# Nanobody swaps against the sulfur reduction protein DsrE

The target was the bacterial sulfur reduction protein DsrE.
Target sequence: MVKVQEPVKESFVILCASGFDHVARAKSALMFAALAAAAEYHTVVYCIQQGVDIMVRGAIQEYEKEHPSKPSLSQRLKEALDEGVEILCCSQTMENKGLTEEDLIEGARVSGAMTLIDITVDAKGVLCF
Starting nanobody, numbered sequentially from its first residue: QVQLVESGGGLVQAGGSLRLSCTASGRTDSLVTVAWFRQAPGKERDRVSAISLLLDFTWYHDSVKGRFTISRDNAKNTVYLQMNSLKPEDTAVYYCAAREKGSRNIYGQYDYWGQGTQVTVSS

Here is the predicted structure of the unmutated complex.
Amino acid sequence: MVKVQEPVKESFVILCASGFDHVARAKSALMFAALAAAAEYHTVVYCIQQGVDIMVRGAIQEYEKEHPSKPSLSQRLKEALDEGVEILCCSQTMENKGLTEEDLIEGARVSGAMTLIDITVDAKGVLCF
Amino acid sequence: QVQLVESGGGLVQAGGSLRLSCTASGRTDSLVTVAWFRQAPGKERDRVSAISLLLDFTWYHDSVKGRFTISRDNAKNTVYLQMNSLKPEDTAVYYCAAREKGSRNIYGQYDYWGQGTQVTVSS
Repeated sequence: MVKVQEPVKESFVILCASGFDHVARAKSALMFAALAAAAEYHTVVYCIQQGVDIMVRGAIQEYEKEHPSKPSLSQRLKEALDEGVEILCCSQTMENKGLTEEDLIEGARVSGAMTLIDITVDAKGVLCF
Repeated sequence: QVQLVESGGGLVQAGGSLRLSCTASGRTDSLVTVAWFRQAPGKERDRVSAISLLLDFTWYHDSVKGRFTISRDNAKNTVYLQMNSLKPEDTAVYYCAAREKGSRNIYGQYDYWGQGTQVTVSS
């Protein structure tokens, strides 16, 4: 069996400020993140403001009890995570909302604002929602 | 665990066609991407094509666009690479590789690899 080191993938960043206040935008952010990952970009969704709310454990499920839709926000999130999308939540937003990393879904992490600047400088593309 | 087996390689004249097959067994429902790689002697391994099993999105390296087509047959757990208009520079060992759902892929690493199948294109 031949095993070789793979090169570092080119990156793609999705900045997501929308959550339950603009569900259609949040769905689009996750859809394009999944597509970017499927196109073999290292894809990061960086969440700020209301975009953090959809990454809180159980929040989408509670929202969807009252707001069924197709495709659902939970389906879009699962697709993105299955494709290997990395999710980062802004530490300042987390602090302002009184949240800690333990409040987030599995696979989401807390990250500082300077990380967003660093990753967008190196990205091949950036989309904002 | 997943096992990948390639078949369909061989010797072909320039301008000819071959179809490679990659059959998966084991926990195949855990996979999200299947890709074909190739490596010629003395050269680095290159990704030739990939398909997202989740989204049906296909990707092709520029050197094979319009000549190669990746496809799948879910009933057979098989991914195909149809290679048309073959050129001597397509000569390589072709590898099937697969990535699991949820795997972070900063380095483009794949979790499972086949043994490889030789493709030789004579001028």
Every structure and every verdict below was computed, with a model's score for the predicted interface deciding each call and no laboratory test behind any of them.

1. The first swap was Arg99Met, in CDR3 of the nanobody. Arg99 formed a salt bridge with the target's Glu40 and also sat near Lys9, a like charge. Upon Arg99Met, the complex with the target was predicted to form far less readily. The model could not settle on a placement for the variant, so there were no new contacts to read. Met is uncharged and cannot pair with Glu40, which probably contributed. The starting design remained the current lead.

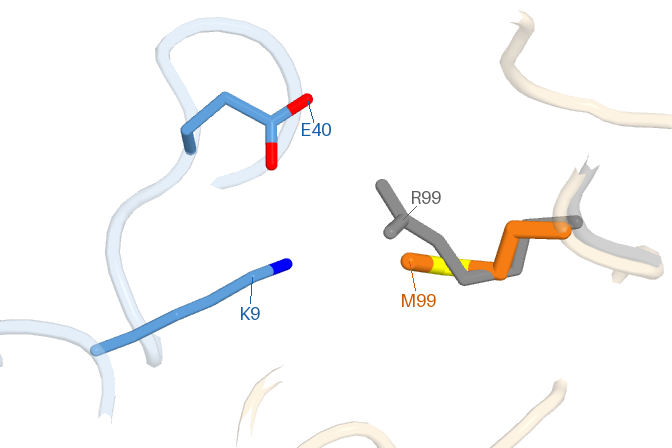
Close-up of Arg99Met, with the old side chain in gray, the new one in orange, and the target's Lys9 and Glu40 in blue. In every panel, a dashed line is a polar contact in that particular model; a bond that most other predictions lack is treated as absent in the text.

2. Next came Thr33Leu, in CDR1. Thr33 made only slight contact with the target's Glu40 and Glu83. Computed Thr33Leu vs. the current lead; outcome strongly negative for predicted binding. Again no trustworthy placement emerged. A likely reason is that Leu offers only a greasy surface to two acidic residues. The current lead was unchanged.

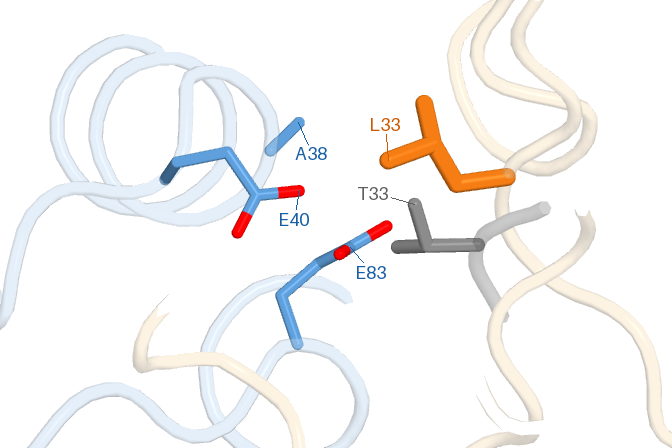
Close-up of Thr33Leu, with the target's Ala38, Glu40 and Glu83.

3. The swap in this round was Asn105Glu, in CDR3, where Asn105 only grazed the target's Lys9. The predicted binding call for Asn105Glu against the target was no real change. The binder shifted in its modelled pose, and Glu105 held no lasting contact. Binder Tyr107 gained packing on target His42, while Arg45 lost its salt bridge with Glu6 and Arg104 its packing on Glu86. Arg99 also moved away from the like charge of Lys9. These gains and losses may roughly have cancelled. The swap was not carried forward.

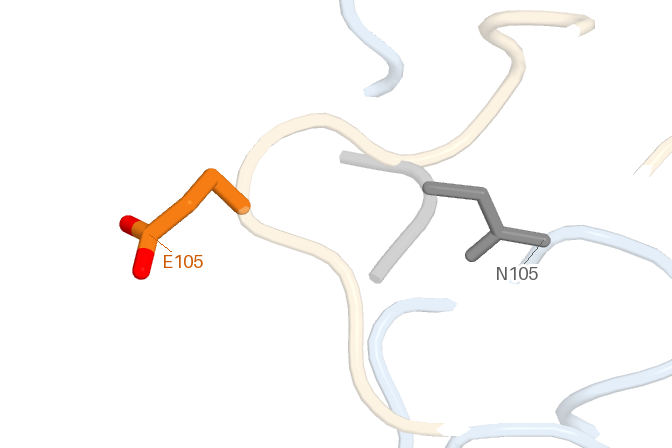
Close-up of Asn105Glu, with the old binder laid onto the new pose and no target residue close enough to be drawn.

4. Two CDR3 swaps were made together: Ile106Thr and Gly108Asp. Ile106 shared a backbone hydrogen bond with the target's Lys9 and packed on His42, while Gly108 lightly touched Glu6, Pro7 and Lys9. The way I see it, the pair was a predicted gain for binding. Thr106 kept both of Ile106's contacts. Asp108 made a backbone hydrogen bond with Pro7 and packed on Lys9, though it sat near the like charge of Glu40. Binder Ala50 and Trp59 now packed on Glu40, and Asn105 hydrogen-bonded to the backbone of Tyr41. Gly108 had no side chain to offer, so the added one may have helped, but the two swaps were not separated. The double variant became the current lead.

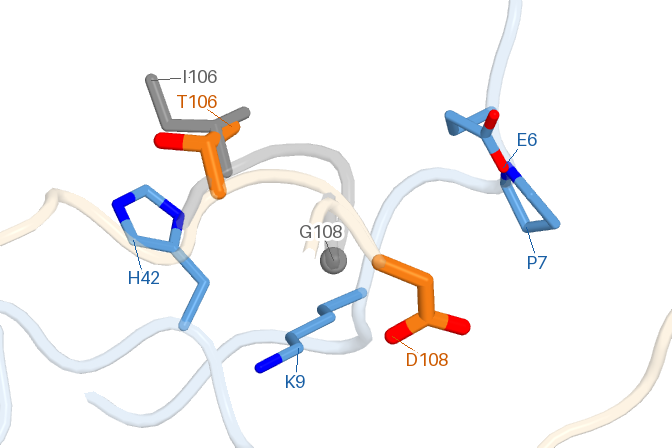
Close-up of Ile106Thr and Gly108Asp, with the target's Glu6, Pro7, Lys9 and His42.

5. Tyr107Leu followed, also in CDR3. Tyr107 packed on the target's Val8. Upon Tyr107Leu, the complex was predicted to form far less readily. In a shifted pose, Leu107 rested on Pro7 and Glu40 instead. Thr106 lost its backbone hydrogen bond with Lys9 and its packing on His42, and Asn105 lost its hydrogen bond to Tyr41. Leu has no polar group, which may suit this mixed, partly charged surface poorly. The current lead stayed in place.

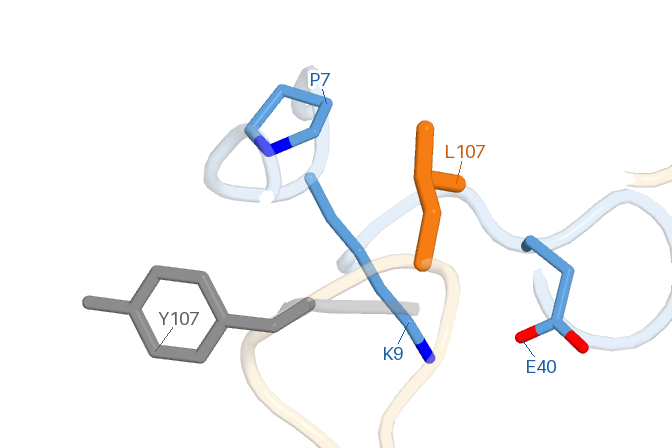
Close-up of Tyr107Leu, with the old binder laid onto the new pose and the target's Pro7, Lys9 and Glu40.

6. The same position was then tried as Tyr107Arg, again replacing the ring that packed on target Val8. Computed Tyr107Arg vs. the current lead; outcome about flat for predicted binding. Arg107 lay along Gln5, Glu6, Pro7 and Val8, and its side chain hydrogen-bonded to the backbone of Glu6. The contacts do not explain why this wider reach brought no gain. Tyr107 was retained in the current lead.

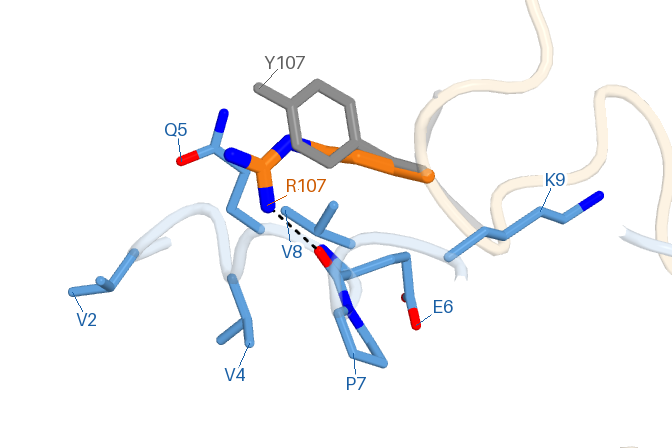
Close-up of Tyr107Arg, with the target's Val2, Val4, Gln5, Glu6, Pro7, Val8 and Lys9.

7. This round paired two CDR2 swaps, Leu55Tyr and Trp59Tyr. Leu55 packed on the target's Ala34, Leu35 and Glu83, and Trp59 on Ala39 and Glu40. The predicted binding call for the pair was a loss. Tyr55 packed on Leu35, Ala38 and Glu83, but Tyr59 reached only Glu40. Elsewhere in the binder, Ser52 lost its hydrogen bond to Glu83 and Arg47 its packing on Glu40, while Asn105 gained hydrogen bonds to Lys9 and the backbone of Ala37. The smaller ring at 59 may have covered too little of the target, though the pair leaves the blame undivided. Neither swap was kept.

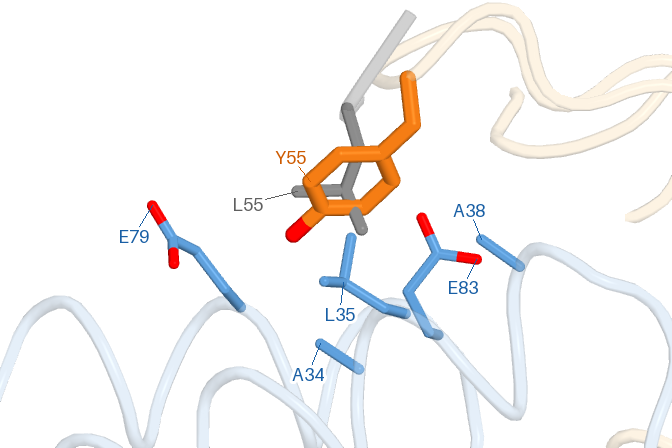
Close-up of Leu55Tyr, one of the round's two swaps, with the target's Ala34, Leu35, Ala38, Glu79 and Glu83.

8. Position 33 in CDR1 came up again, this time as Thr33Arg. Thr33 still made only light contact with the target's Glu40 and Glu83. The way I see it, Thr33Arg was a predicted gain for binding. Arg33 formed salt bridges with both acids and hydrogen-bonded to the backbone of Ala37 and Glu83, despite a like charge nearby at Lys9. The pose shifted, bringing binder Phe37 onto Pro7 and Arg47 into a salt bridge with Glu6, while Arg99 lost its hydrogen bond to the backbone of Glu83. A positive charge facing two negative ones is the likely reason. This variant became the current lead.

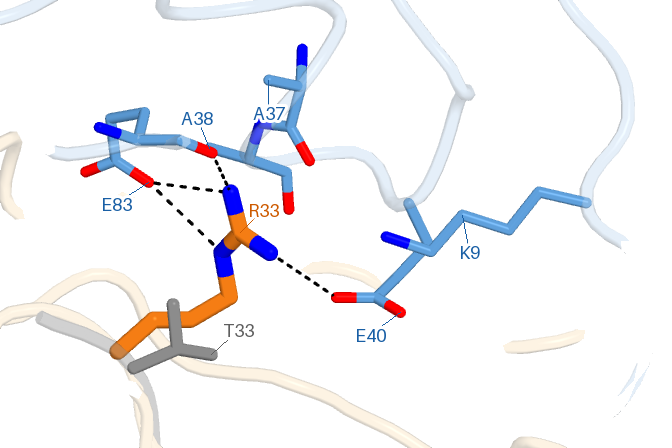
Close-up of Thr33Arg, with the target's Lys9, Ala37, Ala38, Glu40 and Glu83.

9. Two swaps to larger greasy residues were combined: Val32Leu in CDR1 and Leu54Phe in CDR2. Val32 packed on the target's Asp82, and Leu54 on Glu79 and Glu83. Upon this double swap, the complex was predicted to form far less readily. No dependable placement was found, so no new contacts can be described. The extra bulk may not have fitted, but which swap did the harm is unknown. The current lead was untouched.

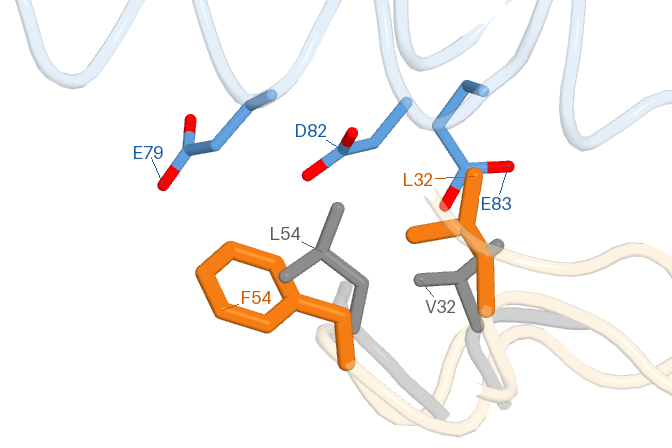
Close-up of Leu54Phe and Val32Leu, with the variant laid onto the earlier design's pose and the target's Glu79, Asp82 and Glu83.

10. Arg33Lys in CDR1 was tried together with Lys101Arg in CDR3. Arg33 held salt bridges with the target's Glu40 and Glu83, plus hydrogen bonds to the backbone of Ala37 and Glu83, and Lys101 packed on Asp82. Computed Arg33Lys with Lys101Arg vs. the current lead; outcome about flat for predicted binding. Lys33 kept both salt bridges but lost the hydrogen bond to the backbone of Glu83. Arg101 gained a salt bridge with Asp82 and a like charge near Lys78. Both swaps preserved positive charge, which may be why little changed. Arg33 and Lys101 stayed in the current lead.

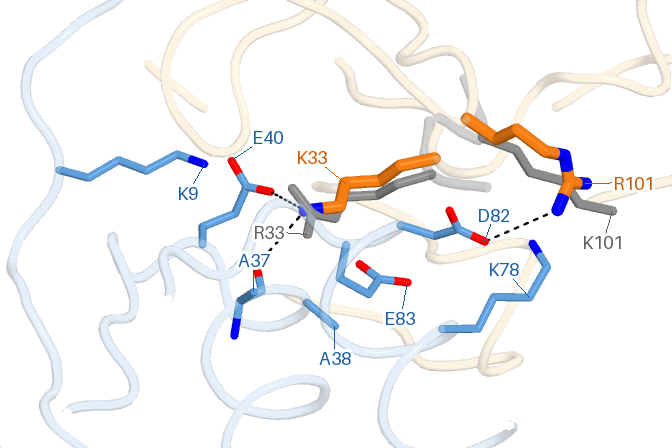
Close-up of Arg33Lys and Lys101Arg, with the target's Lys9, Ala37, Ala38, Glu40, Lys78, Asp82 and Glu83.

11. The CDR3 residue introduced in round 4 was replaced through Asp108Tyr. Asp108 was packing on the target's Lys9. The predicted binding call for Asp108Tyr was a gain. Tyr108 packed on Glu6 instead. Binder Arg104 picked up a salt bridge with Asp82 and packing on Leu81, and Thr106 packed on Glu86, while Lys101, Tyr107 and Gln109 each lost a packing contact. A broad, uncharged ring probably suits a place beside Glu6 better than an acid does. Tyr108 joined the current lead.

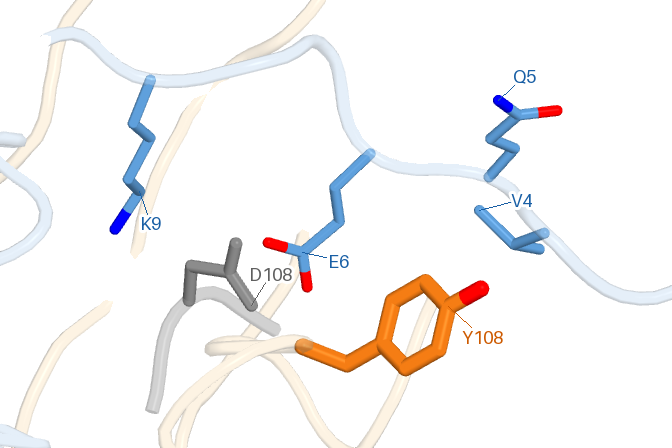
Close-up of Asp108Tyr, with the target's Val4, Gln5, Glu6 and Lys9.

12. Phe57Trp tested one aromatic residue for another in CDR2. Phe57 packed on the target's Leu35, Ala38 and Ala39. The way I see it, Phe57Trp was a large predicted loss for binding. Trp57 touched the same three residues, so its own contacts do not explain the drop. Farther off, binder Phe37 came away from Pro7 and Arg47 lost its salt bridge with Glu6. The larger ring may have disturbed the fit around it. The current lead kept Phe57.

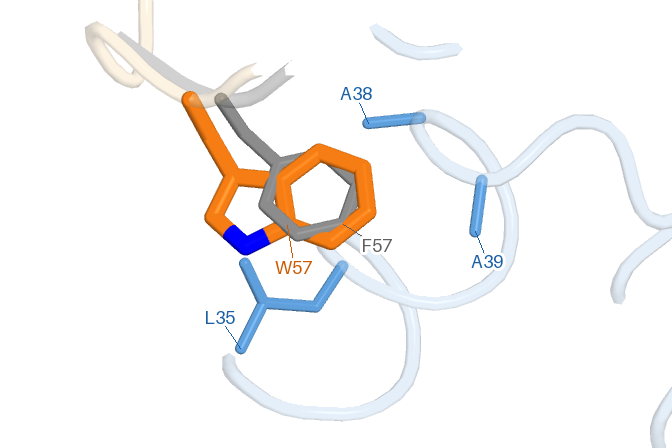
Close-up of Phe57Trp, with the target's Leu35, Ala38 and Ala39.

13. Leu54His revisited CDR2 position 54 on its own. Leu54 packed on the target's Glu79 and Glu83. Upon Leu54His, the complex was predicted to form far less readily, and the model gave no placement firm enough to interpret. His is more polar than Leu and probably gives up greasy contact here. The current lead held.

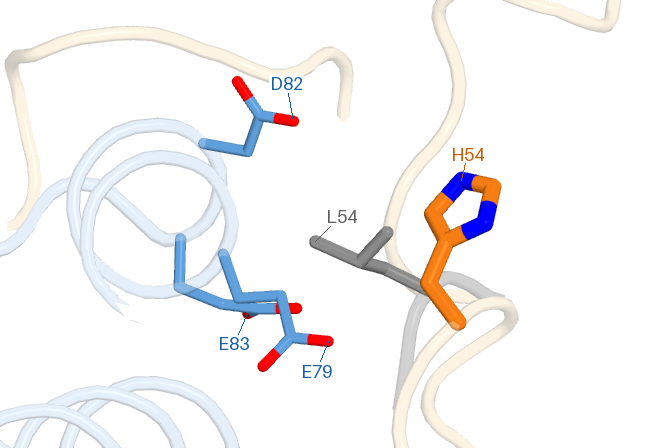
Close-up of Leu54His, with the target's Glu79, Asp82 and Glu83.

14. Tyr110Ser was next, near the end of CDR3. Tyr110 packed on the target's Glu6 and Glu40, hydrogen-bonded to Glu40, and made a backbone hydrogen bond to Glu6. Computed Tyr110Ser vs. the current lead; outcome strongly negative for predicted binding. Only the backbone hydrogen bond to Glu6 survived at this position. Binder Arg47 also exchanged its salt bridge with Glu6 for one with Glu10 and lost its contacts with Pro7. Ser is small and has no ring, which likely left this spot poorly filled. Tyr110 stayed in the current lead.

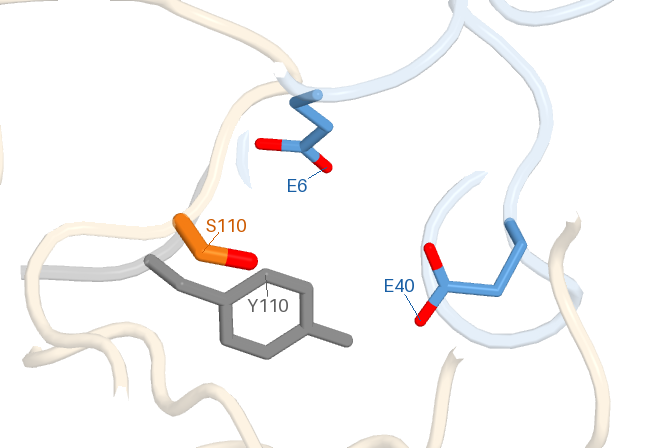
Close-up of Tyr110Ser, with the target's Glu6 and Glu40.

15. Lys101Arg returned, now alongside Arg104Met, both in CDR3. Lys101 only brushed the target's Lys78 and Asp82, while Arg104 packed on Leu81 and formed a salt bridge with Asp82. The predicted binding call for the pair was a heavy loss. Arg101 took up a salt bridge with Asp82, but Met104 packed on target Gly107 instead. Binder Arg47 lost its salt bridge with Glu6, and Tyr108 its packing there. Met's lack of charge is a plausible cause, since Lys101Arg had been tolerated beside Arg33Lys in an earlier lead, but neither swap was tested alone. The current lead did not change.

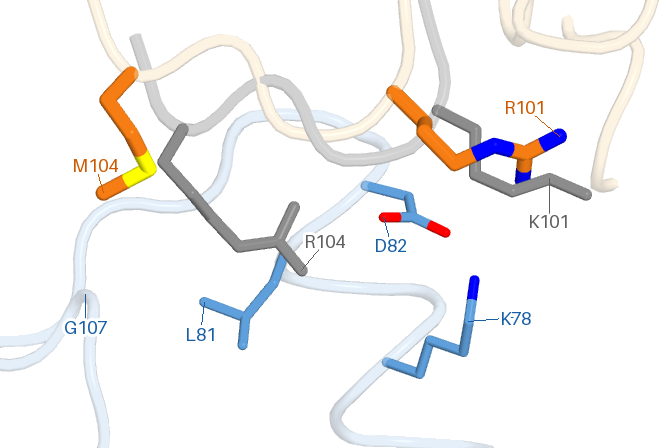
Close-up of Arg104Met and Lys101Arg, with the target's Lys78, Leu81, Asp82 and Gly107.

16. Trp59Tyr was then tried by itself in CDR2. Trp59 packed on the target's Ala39 and Glu40 and hydrogen-bonded to the backbone of Ala39. The way I see it, Trp59Tyr was a large predicted loss for binding. Tyr59 kept no lasting contact with the target, and binder Arg47 and Gln109 lost their links to Glu6 and the backbone of Gly84. The smaller ring probably could not cover the same surface. Trp59 remained in the current lead.

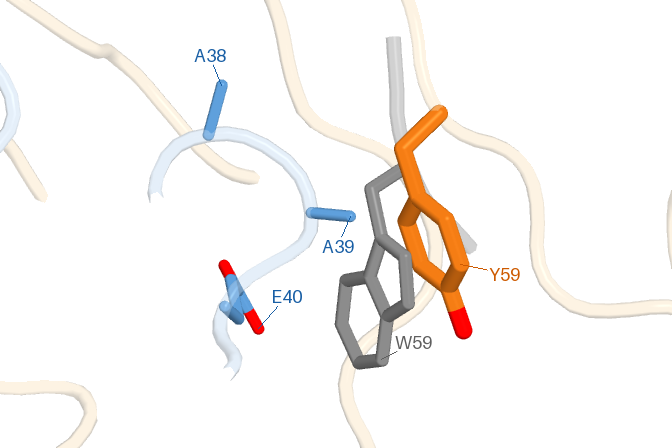
Close-up of Trp59Tyr, with the target's Ala38, Ala39 and Glu40.

17. Val32Tyr, in CDR1, put a large ring where Val32 packed on the target's Asp82. Upon Val32Tyr, the complex was predicted to form far less readily. Tyr32 still packed on Asp82, but binder Arg33 lost its packing on Ala38, Leu54 on Glu83 and Leu55 on Leu35. The bulkier residue may have pushed its neighbors out of place. The current lead stood.

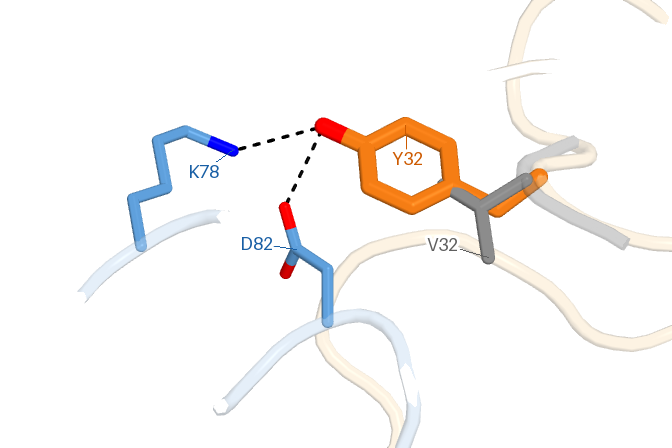
Close-up of Val32Tyr, with the target's Lys78 and Asp82.

The lead after the last round was therefore the variant from round 11, which differed from the start by Thr33Arg, Ile106Thr and Gly108Tyr. It was predicted to bind far better than the starting design.
Final sequence: QVQLVESGGGLVQAGGSLRLSCTASGRTDSLVRVAWFRQAPGKERDRVSAISLLLDFTWYHDSVKGRFTISRDNAKNTVYLQMNSLKPEDTAVYYCAAREKGSRNTYYQYDYWGQGTQVTVSS

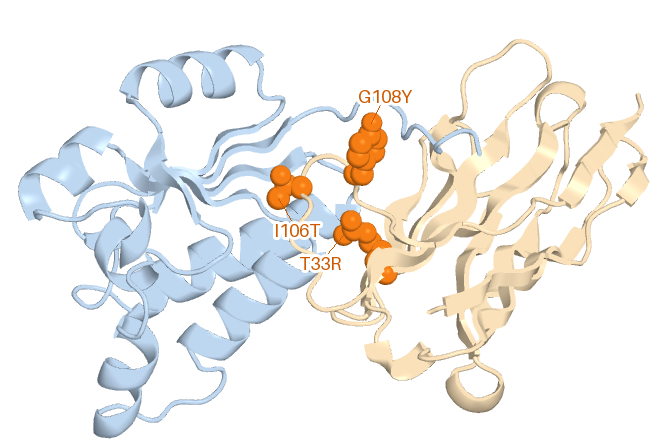
The whole final complex, with the target in pale blue, the binder in pale orange, and the side chains that differ from the start as orange spheres.

What this target wants, as far as the predictions go, is a binder that matches charge in some places and fits closely in others. The target's Glu6, Glu40, Asp82 and Glu83 favor positive charge nearby. At binder position 33, Arg was favored over Thr, Leu fared badly, and Lys seemed tolerable in a paired test. Arg99 and Arg104 look worth keeping, although Arg99 was tested only in the starting design and Arg104 only alongside another swap.

The target's Leu35, Ala38 and Ala39 favor a snug, greasy fit from CDR2. Phe57 was preferred to the larger Trp, and Trp59 to the smaller Tyr. Leu54 should stay: His failed there alone, and Phe failed in a pair. Val32 is best left small, since Tyr failed alone and Leu failed in that same pair. Leu55 is less certain, having been changed only together with Trp59.

Around the target's Glu6 and Glu40, Tyr110 appears important, and Tyr is the best residue seen at 108. Position 107 accepted Tyr or Arg but not Leu. Thr106 is compatible with the best design, though its own share of the gain is unknown. The predictions advise against greasy residues facing the acids, extra bulk at 32 or 57, and the loss of the rings at 59 and 110.